User: The target is the TniQ protein from Magnetospirillum sp. XM-1, possibly just one domain of it.
Target sequence: MDGSKLKNLPMILPGTPPPIKGESLNGYLLRLSELNGYANLPQLLKIAGYKGAPYWYKPGIGDRIASLIGMSSDEFKAMSYDRGSKASSRTKAQIFGHDVSYTMLDVTNPKICPACVVDNGYIKSEWDLTSFIACPDHRTILLSRCPHCERKLSWRRPGLLTCACQRPSGRFLNQVNRL
Starting binder: MFSSSIISSLIKAAKTISELLKTSKDKKTYKKLKKKLKQLLYILLKFSSDSDDFKEIKKINKEYFE

Predicted structure:
Amino acid sequence: MDGSKLKNLPMILPGTPPPIKGESLNGYLLRLSELNGYANLPQLLKIAGYKGAPYWYKPGIGDRIASLIGMSSDEFKAMSYDRGSKASSRTKAQIFGHDVSYTMLDVTNPKICPACVVDNGYIKSEWDLTSFIACPDHRTILLSRCPHCERKLSWRRPGLLTCACQRPSGRFLNQVNRL
Amino acid sequence: MFSSSIISSLIKAAKTISELLKTSKDKKTYKKLKKKLKQLLYILLKFSSDSDDFKEIKKINKEYFE
Repeated sequence: MDGSKLKNLPMILPGTPPPIKGESLNGYLLRLSELNGYANLPQLLKIAGYKGAPYWYKPGIGDRIASLIGMSSDEFKAMSYDRGSKASSRTKAQIFGHDVSYTMLDVTNPKICPACVVDNGYIKSEWDLTSFIACPDHRTILLSRCPHCERKLSWRRPGLLTCACQRPSGRFLNQVNRL
Repeated sequence: MFSSSIISSLIKAAKTISELLKTSKDKKTYKKLKKKLKQLLYILLKFSSDSDDFKEIKKINKEYFE
């Protein structure tokens, strides 16, 4: 078989539990990346042929990512914050069924409630909203920076509660939340 | 229209920010929280469809912005 055909063969990750209701798309991809032992989300996305930032996924690449994670393209699209549905302006996105300013989302820098992630095991989609900065369940401001290295949290981090600066110890956001 | 579960979550977050505003000691933090509350209430006023939700949203808005 031609080596180029082998490079293009679709594959499904070994562990693909379904997304949780209300889960952030990038949160889900990060959870799958962590579950399957990838160093970070970009490493997972590279398997689907995507080298860009984990922000907005165009339909073609979205279909590849969906195939990789055992999800239909329709299910993947339903979790997406769709910019490409003919928003007449680059400033619009379809968010929860409405055409609104894409600045209402922060797809670049996640915010999380570490206690919710410990309790529930996932990142909520409403945390992707720019104005959603507090966790009502734990009555705290959402964490937006690593408490050890002070960098903004990133979708490029190793896991849901892990920052790259914590690498050898494995101690990360969860331990800080206990203080 | 936003789902009822998302609207409920946004209302709860607005209430949480309102509580944090009452105890904020730092002017910079207070201004940031108030700005985010205004943005969140804008979403809620525009996309909420439930009259009880409107009542709650307007109550918070009146407290901080009227």
Every structure and every effect on binding discussed here is computed from models, and none has been tested in an experiment. Step 1 is Gln39Asn/Leu40Val, two neighbors on the binder's second helix. What do they touch, and what happens?

Reply: In the starting design, Leu40 lies against the target's Ser131, while Gln39 only grazes that same residue. With both swaps made, predicted binding is far weaker, so the starting design remains the best design so far. The model no longer settles on a reliable way for the two proteins to dock, which leaves no new contacts to read. Both swaps are modest in size and character, and the old contacts don't explain so large a loss.

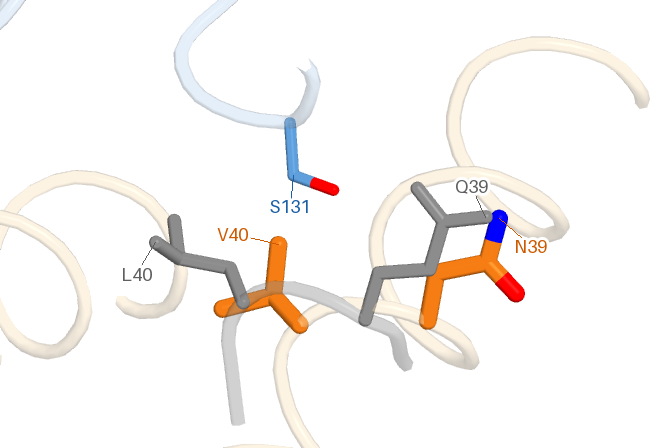
Gln39Asn/Leu40Val beside the target's Ser131, with the old side chains in gray, the new ones in orange and the target in blue. Throughout, dashed lines are the polar contacts of just the one model drawn; the text goes by what most predictions agree on, which may be fewer bonds.

User: Step 2 goes to the start of helix 1 with Phe2Glu/Ile6Phe. What were those two residues doing?

Reply: Phe2 rests against the target's Phe96 and His98, and Ile6 against its Glu126. The pair of swaps is predicted to improve binding, and both are carried forward. Glu2 makes only slight contact with the target's Lys21, but Phe6 now reaches Ile95, Phe96, His98, Glu126 and Leu129. The binder's Ser3, itself unchanged, also gains a hydrogen bond to His98. A likely reason is that the large aromatic ring at position 6 covers more of this mostly greasy patch than isoleucine could, though the two swaps were not separated.

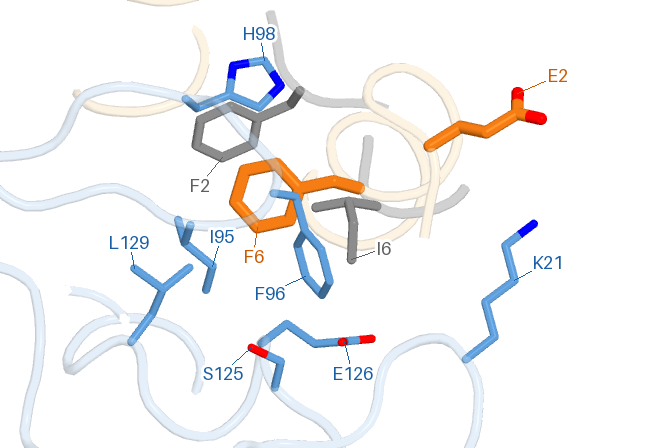
Phe2Glu/Ile6Phe near the target's Lys21, Ile95, Phe96, His98, Glu126 and Leu129.

User: Step 3 combines three swaps, Glu2Trp/Thr16Gln/Phe47Lys. How does that compare?

Reply: Glu2 has little to lose, with its light touch on Lys21. Thr16, midway along helix 1, contacts the target's Ala134, Pro136 and Arg139. Phe47, on helix 2, sits against His98 and Val100. The triple swap is expected to reduce affinity severely, and none of it is kept. Again the model finds no dependable docked arrangement. One plausible contributor is Phe47Lys, which puts a charged side chain where a greasy one had been, but the three swaps can't be told apart.

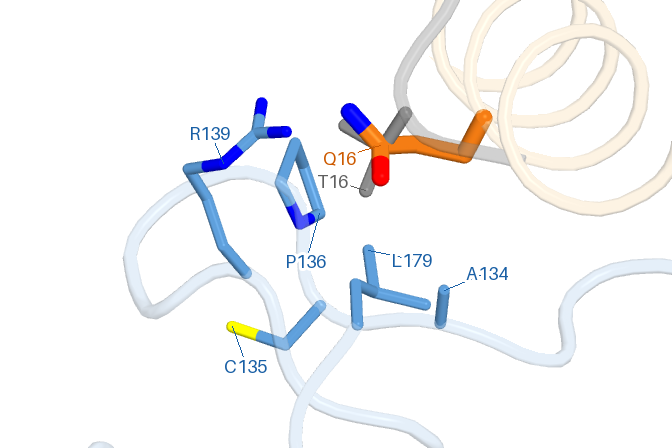
Thr16Gln near the target's Ala134, Pro136 and Arg139.

User: Step 4 is Ser3Glu/Leu20Phe/Lys46Ile, again on the design from step 2. What is at stake?

Reply: Ser3 holds the hydrogen bond to His98. Leu20, further along helix 1, lightly touches Ala134, Arg139, Thr140 and Ile141, and Lys46 on helix 2 just brushes Asp99. This version is expected to be a stronger binder, and it becomes the best design so far. Glu3 keeps the bond to His98 and adds contact with Phe96. Phe20 presses firmly on Arg139, Thr140 and Ile141, and Ile46 meets His98 and Val100. Some contacts are given up elsewhere, including Phe6 with His98 and Thr16 with Arg139. The broader surface of Phe20 probably helps, although credit can't be divided among the three.

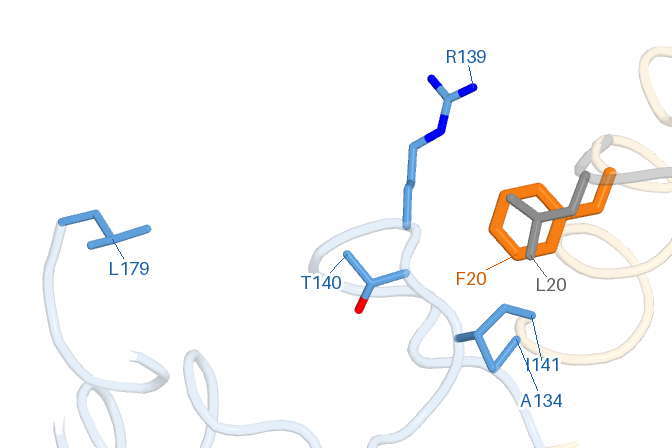
Leu20Phe near the target's Arg139, Thr140 and Ile141.

User: Step 5 is Glu19Asp/Leu40Gln/Tyr42Asp. Does the binder need the originals here?

Reply: Glu19, on helix 1, forms a salt bridge with the target's Arg139. On helix 2, Leu40 has a faint contact with Ser131 and Tyr42 lies against Met104. Predicted binding is about the same after the swaps, so the best design so far stands unchanged. Asp19 and Asp42 make no lasting contact with the target, while Gln40 gains a hydrogen bond to Ser131 and also touches Phe132. The new polar contact may offset what is lost, or the lost contacts may have counted for little.

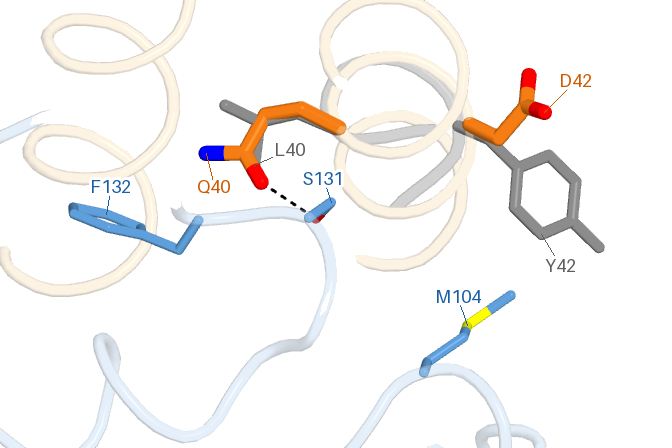
Leu40Gln/Tyr42Asp near the target's Met104, Ser131 and Phe132.

User: Step 6 is Leu10Val/Lys36Leu, one swap on each helix. What do the old side chains hold?

Reply: Leu10, on helix 1, packs against the target's Leu129 and Phe132. Lys36, on helix 2, sits against Ile133 and gives a hydrogen bond to the backbone of Thr130. With Val10 and Leu36 in place, the design is expected to be a weaker binder, so both originals stay. Val10 still meets Phe132 but loses Leu129. Leu36 touches Ser131 and Ile133 without the bond to Thr130. The binder's Gln39 does gain a hydrogen bond to Ser131, evidently not enough to compensate. Valine is smaller than leucine, and leucine's side chain cannot hydrogen bond as lysine's can; either change could contribute.

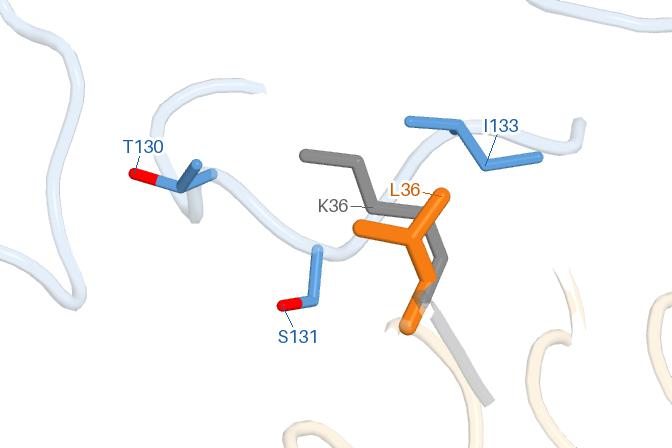
Lys36Leu near the target's Thr130, Ser131 and Ile133.

User: Step 7 is Met1Ser/Glu2Asp/Phe47Met. What do these three do before the change?

Reply: Met1, in the loop ahead of helix 1, has no steady contact with the target. Glu2 lightly touches Lys21 and Phe96, and Phe47 covers Ile95, Phe96, His98 and Val100. Together the swaps are predicted to improve binding, and all three are carried forward. Asp2 now forms a salt bridge with Lys21 and sits against Phe96. Met47 keeps Phe96 and His98 but gives up Ile95 and Val100, and Ser1 comes just within reach of Lys21. The pairing of opposite charges at Asp2 and Lys21 is the clearest gain, but the contacts don't show which swap matters.

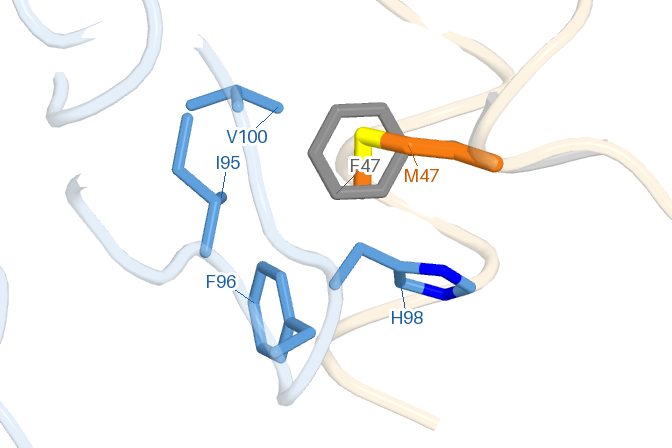
Phe47Met near the target's Ile95, Phe96, His98 and Val100.

User: Step 8 is Lys12Arg/Ile43Thr/Ile46Leu. Where do they sit?

Reply: Lys12, on helix 1, rests on the target's Pro136. On helix 2, Ile43 packs against Met104 and Leu129, while Ile46 has marginal contact with His98 and Asp99. The trio is expected to reduce affinity, and the step 7 design remains the best. Arg12 keeps Pro136 and even adds a salt bridge with Asp137. Thr43, however, only skims Met104 and Ser131, and Leu46 only skims Met104. Threonine is smaller and more polar than isoleucine, which may suit the greasy pair of Met104 and Leu129 less well.

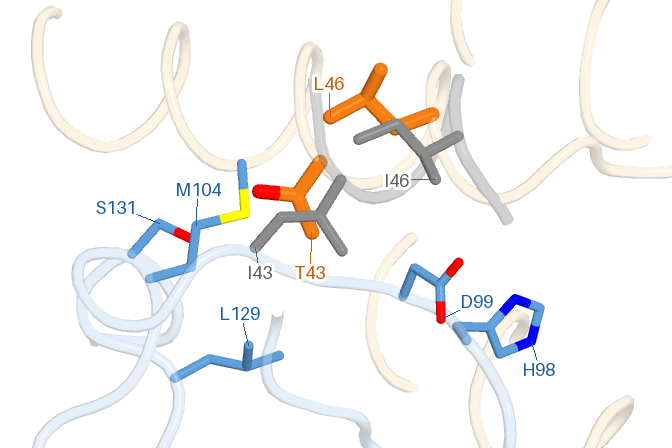
Ile43Thr/Ile46Leu near the target's His98, Asp99, Met104, Leu129 and Ser131.

User: Step 9 is Phe6Asn/Lys36Thr. What would be given up?

Reply: Phe6 covers Ile95, Phe96, Glu126 and Leu129, and Lys36 has its contact with Ile133 and its hydrogen bond to the backbone of Thr130. Predicted binding is weaker with Asn6 and Thr36, and neither is kept. Asn6 touches only Phe96. Thr36 reaches Ser131 and Ile133 but lacks the bond to Thr130. The backbone of Met47 picks up a hydrogen bond to His98, without rescuing the result. A small polar side chain probably fills the space around Ile95 and Leu129 poorly, though Lys36Thr may share the blame.

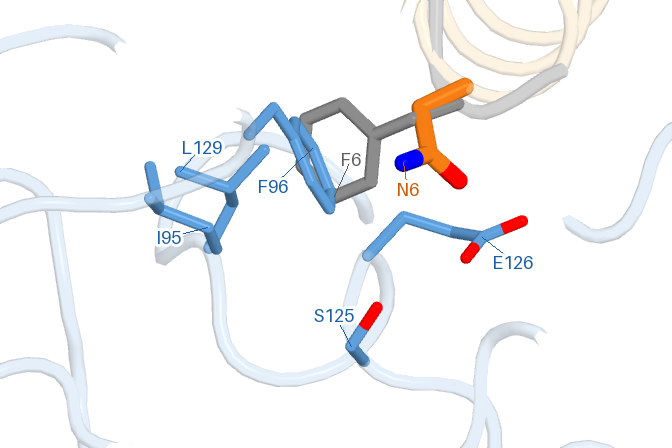
Phe6Asn near the target's Ile95, Phe96, Glu126 and Leu129.

User: Step 10 is Glu3Arg/Met47Leu. Arginine reverses the charge at position 3; does the target notice?

Reply: Glu3 touches Phe96 and hydrogen bonds to His98, and Met47 sits against both of those residues. The model sees practically no difference in binding, so the best design so far keeps Glu3 and Met47. Arg3 makes the same two contacts as Glu3, and Leu47 trades Phe96 for Ile95 while holding His98. At position 47, one greasy side chain of similar size seems able to stand in for another.

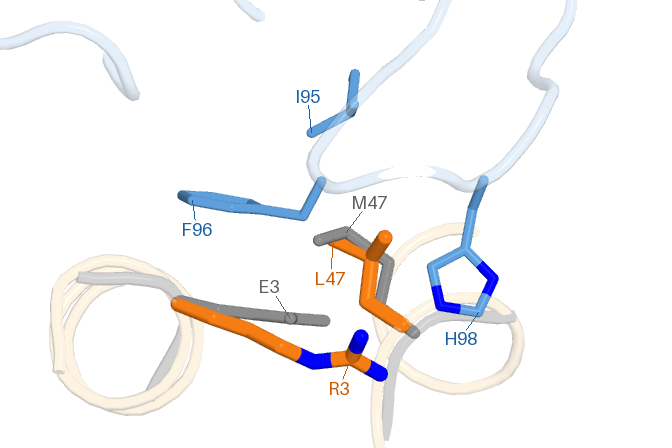
Glu3Arg/Met47Leu near the target's Ile95, Phe96 and His98.

User: Step 11 is Ser5Lys/Phe6Pro/Ile43Tyr. What do the three originals contribute?

Reply: Ser5 barely reaches Lys21. Phe6 has its broad contact with Ile95, Phe96, Glu126 and Leu129, and Ile43 holds Met104 and Leu129. The combination is expected to be a weaker binder, and it is dropped. Tyr43 keeps both of its partners and adds a hydrogen bond to Ser131, yet Pro6 retains only Phe96, and Lys5 has no steady contact. Asp2 also loses its packing on Lys21 and Phe96. The likeliest weak point is proline, which lacks the broad aromatic surface of phenylalanine, but the swaps came together.

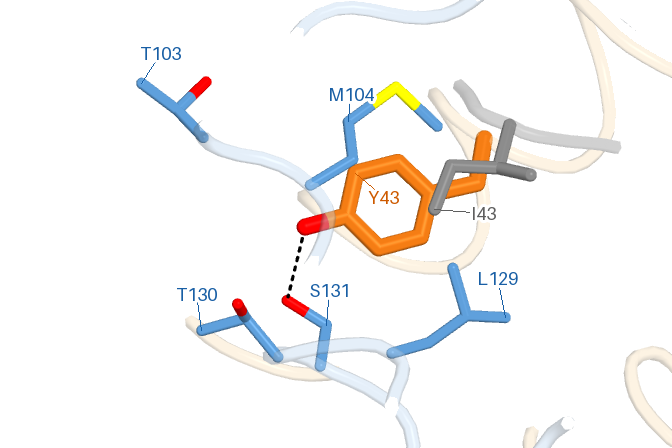
Ile43Tyr near the target's Met104, Leu129 and Ser131.

User: Step 12 is Glu19Asn/Leu33Phe. What changes there?

Reply: Glu19 has the salt bridge with Arg139, and Leu33, near the start of helix 2, glances off Ile133 and Ile141. Predicted binding comes out level with the best design so far, which therefore stays as it is. Asn19 makes no steady contact, whereas Phe33 packs properly against both isoleucines. The larger greasy contact may balance the lost salt bridge, or neither may weigh much.

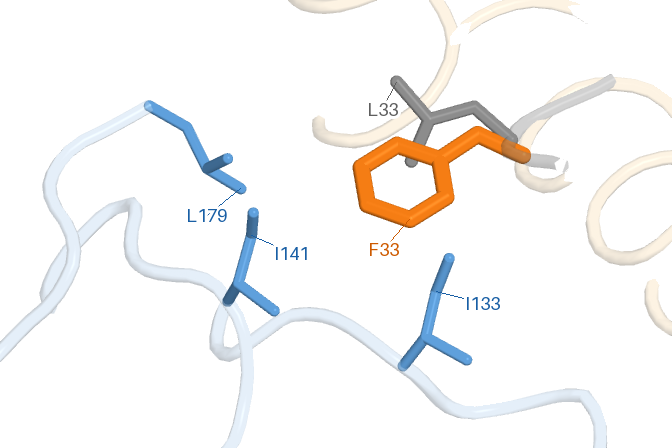
Leu33Phe near the target's Ile133 and Ile141.

User: Step 13 is Ala13Ser/Tyr42Glu/Met47Leu. What are the old contacts?

Reply: Ala13, on helix 1, lies against Phe132, Tyr42 against Met104, and Met47 against Phe96 and His98. The three swaps are predicted neither to improve nor to impair binding noticeably, and the originals remain. Ser13 keeps Phe132 and adds a hydrogen bond to the backbone of Ala134. Glu42 has no steady contact, and Leu47 meets Ile95 and His98. Serine is barely larger than alanine, so it probably fits the same spot easily.

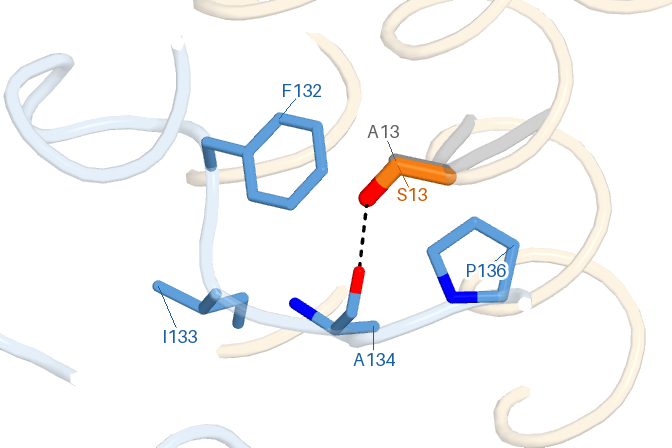
Ala13Ser near the target's Phe132 and Ala134.

User: Step 14 is Ser1Arg/Glu3Tyr/Glu19Ala. Two negative charges go and a positive one arrives; what follows?

Reply: Before the swaps, Ser1 faintly touches Lys21, Glu3 holds Phe96 and His98, and Glu19 pairs with Arg139. The outcome is about even, so nothing is carried forward. Arg1 is no closer to Lys21 than serine was, Tyr3 keeps Phe96 without the bond to His98, and Ala19 touches nothing steadily. Position 19 has now been Asp, Asn and Ala in level results, which suggests that the salt bridge adds little in this model.

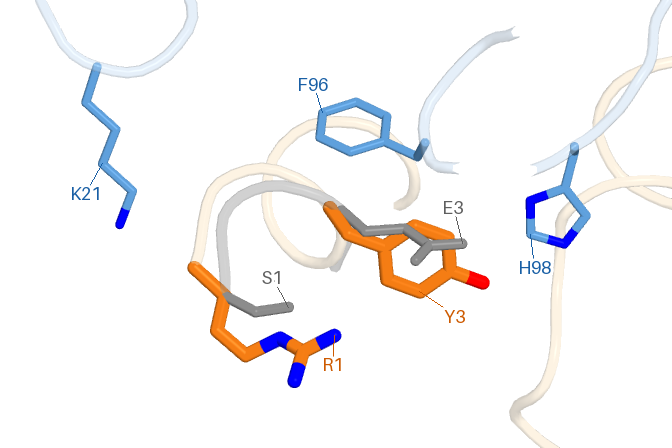
Ser1Arg/Glu3Tyr near the target's Lys21, Phe96 and His98.

User: Step 15 is Ser1Lys/Glu3Gln/Phe20Asn. What does Phe20 hold at this point?

Reply: Phe20 presses on Arg139, Thr140 and Ile141. Ser1 is at the edge of Lys21, and Glu3 has its contacts with Phe96 and His98. These swaps are predicted to impair binding, and the best design so far is unchanged. Gln3 keeps both partners of Glu3, and Lys1 is as marginal as Ser1. Asn20 leaves its three old partners and touches Leu179 instead, while Thr16 loses Ala134 and Ile17 loses Ile133. The small, polar asparagine probably can't replace the wide contact of phenylalanine.

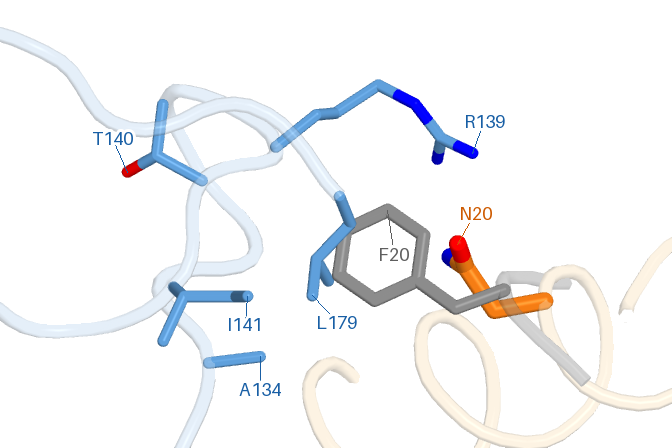
Phe20Asn near the target's Arg139, Thr140, Ile141 and Leu179.

User: Step 16 is Asp2Gly/Tyr42Phe. Is the salt bridge at position 2 important?

Reply: Asp2 packs on Lys21 and Phe96 and forms that salt bridge with Lys21; Tyr42 rests on Met104. Predicted binding hardly moves when both are swapped, and the originals stay. Gly2 has only faint contact with Lys21 and Phe96, while Phe42 still covers Met104. The salt bridge therefore seems to add little here, perhaps because it lies at the margin of the interface.

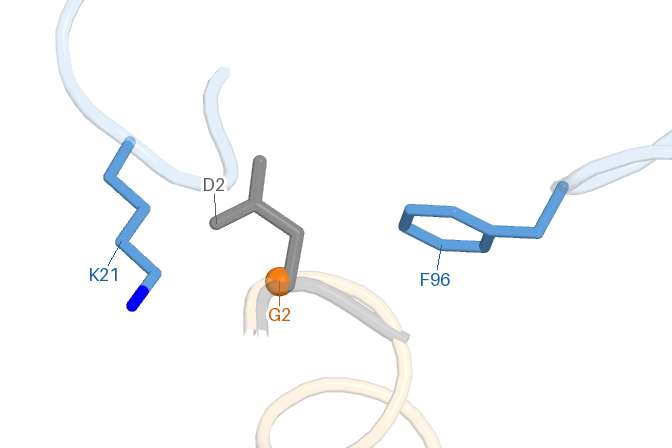
Asp2Gly near the target's Lys21 and Phe96.

User: Step 17 is Phe6Tyr/Thr16Leu/Leu40Gln. Tyrosine is also aromatic; how does it do at position 6?

Reply: Phe6 has its four partners, Ile95, Phe96, Glu126 and Leu129. Thr16 touches Ala134 and Pro136, and Leu40 lightly touches Ser131. The triple swap is expected to reduce affinity, so it is set aside. Tyr6 packs on Phe96 and His98 and hydrogen bonds to His98, but leaves Ile95, Glu126 and Leu129. Glu3 loses both of its contacts as well. Leu16 exchanges Pro136 for Arg139, and Gln40 bonds to Ser131. Tyrosine's added polar group may draw the ring away from the greasy patch, though Thr16Leu could also contribute.

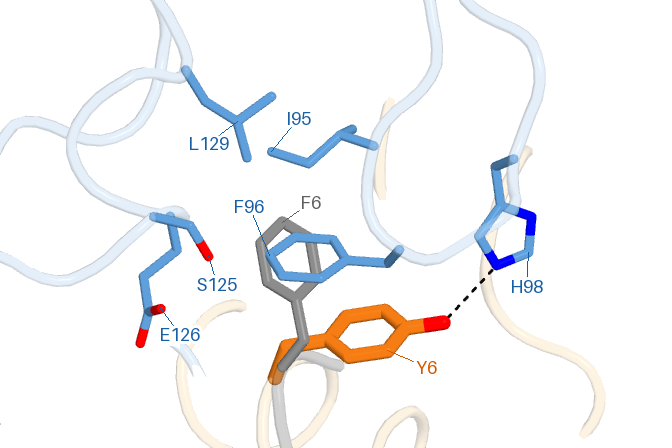
Phe6Tyr near the target's Ile95, Phe96, His98, Glu126 and Leu129.

User: Which design comes out on top, and how does it differ from the start?

Reply: It is the design from step 7, predicted to bind far more strongly than the starting one. It carries Met1Ser, Phe2Asp, Ser3Glu, Ile6Phe, Leu20Phe, Lys46Ile and Phe47Met.
Best design: SDESSFISSLIKAAKTISEFLKTSKDKKTYKKLKKKLKQLLYILLIMSSDSDDFKEIKKINKEYFE

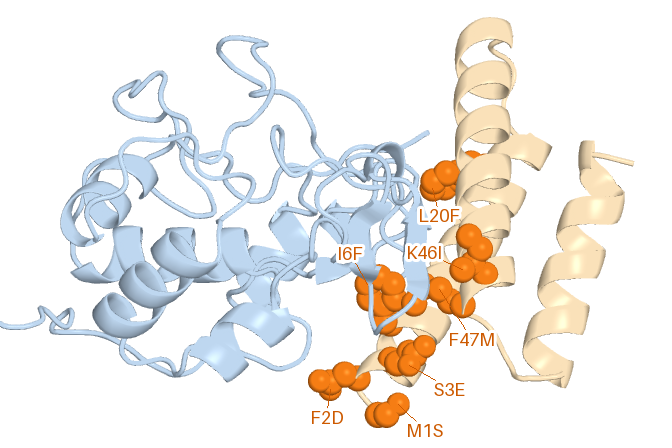
The whole complex, with the target in pale blue, the binder in pale orange and the side chains that differ from the start as orange spheres.

User: So what does this target want from a binder?

Reply: The predictions favor two greasy anchors on helix 1. Position 6 wants phenylalanine, set against Ile95, Phe96, Glu126 and Leu129; asparagine, proline and tyrosine all appear in weaker designs. Position 20 also favors phenylalanine, over Arg139, Thr140 and Ile141, and asparagine there accompanies a loss. Between them, Leu10 is best left alone, since valine gives up Leu129 in a weaker design.

On helix 2, position 47 suits a greasy side chain: phenylalanine, methionine and leucine all serve, while lysine appears in a design that fails badly. Lys36 looks worth keeping for its bond to the backbone of Thr130, as leucine and threonine both lose it in weaker designs. Ile43 is also the safer choice, over threonine or tyrosine. Most of these swaps came with others, so each lesson is a leaning, not a proof.

Other places are forgiving. Positions 19 and 42 accept very different side chains with little predicted change, position 2 tolerates glycine, and position 3 tolerates arginine or tyrosine. A new salt bridge or hydrogen bond at the edge doesn't reliably help. What to avoid, then, is trading broad greasy contact for small or polar side chains at the anchors, and changing Gln39 and Leu40 together to asparagine and valine, a large predicted loss that the contacts leave unexplained.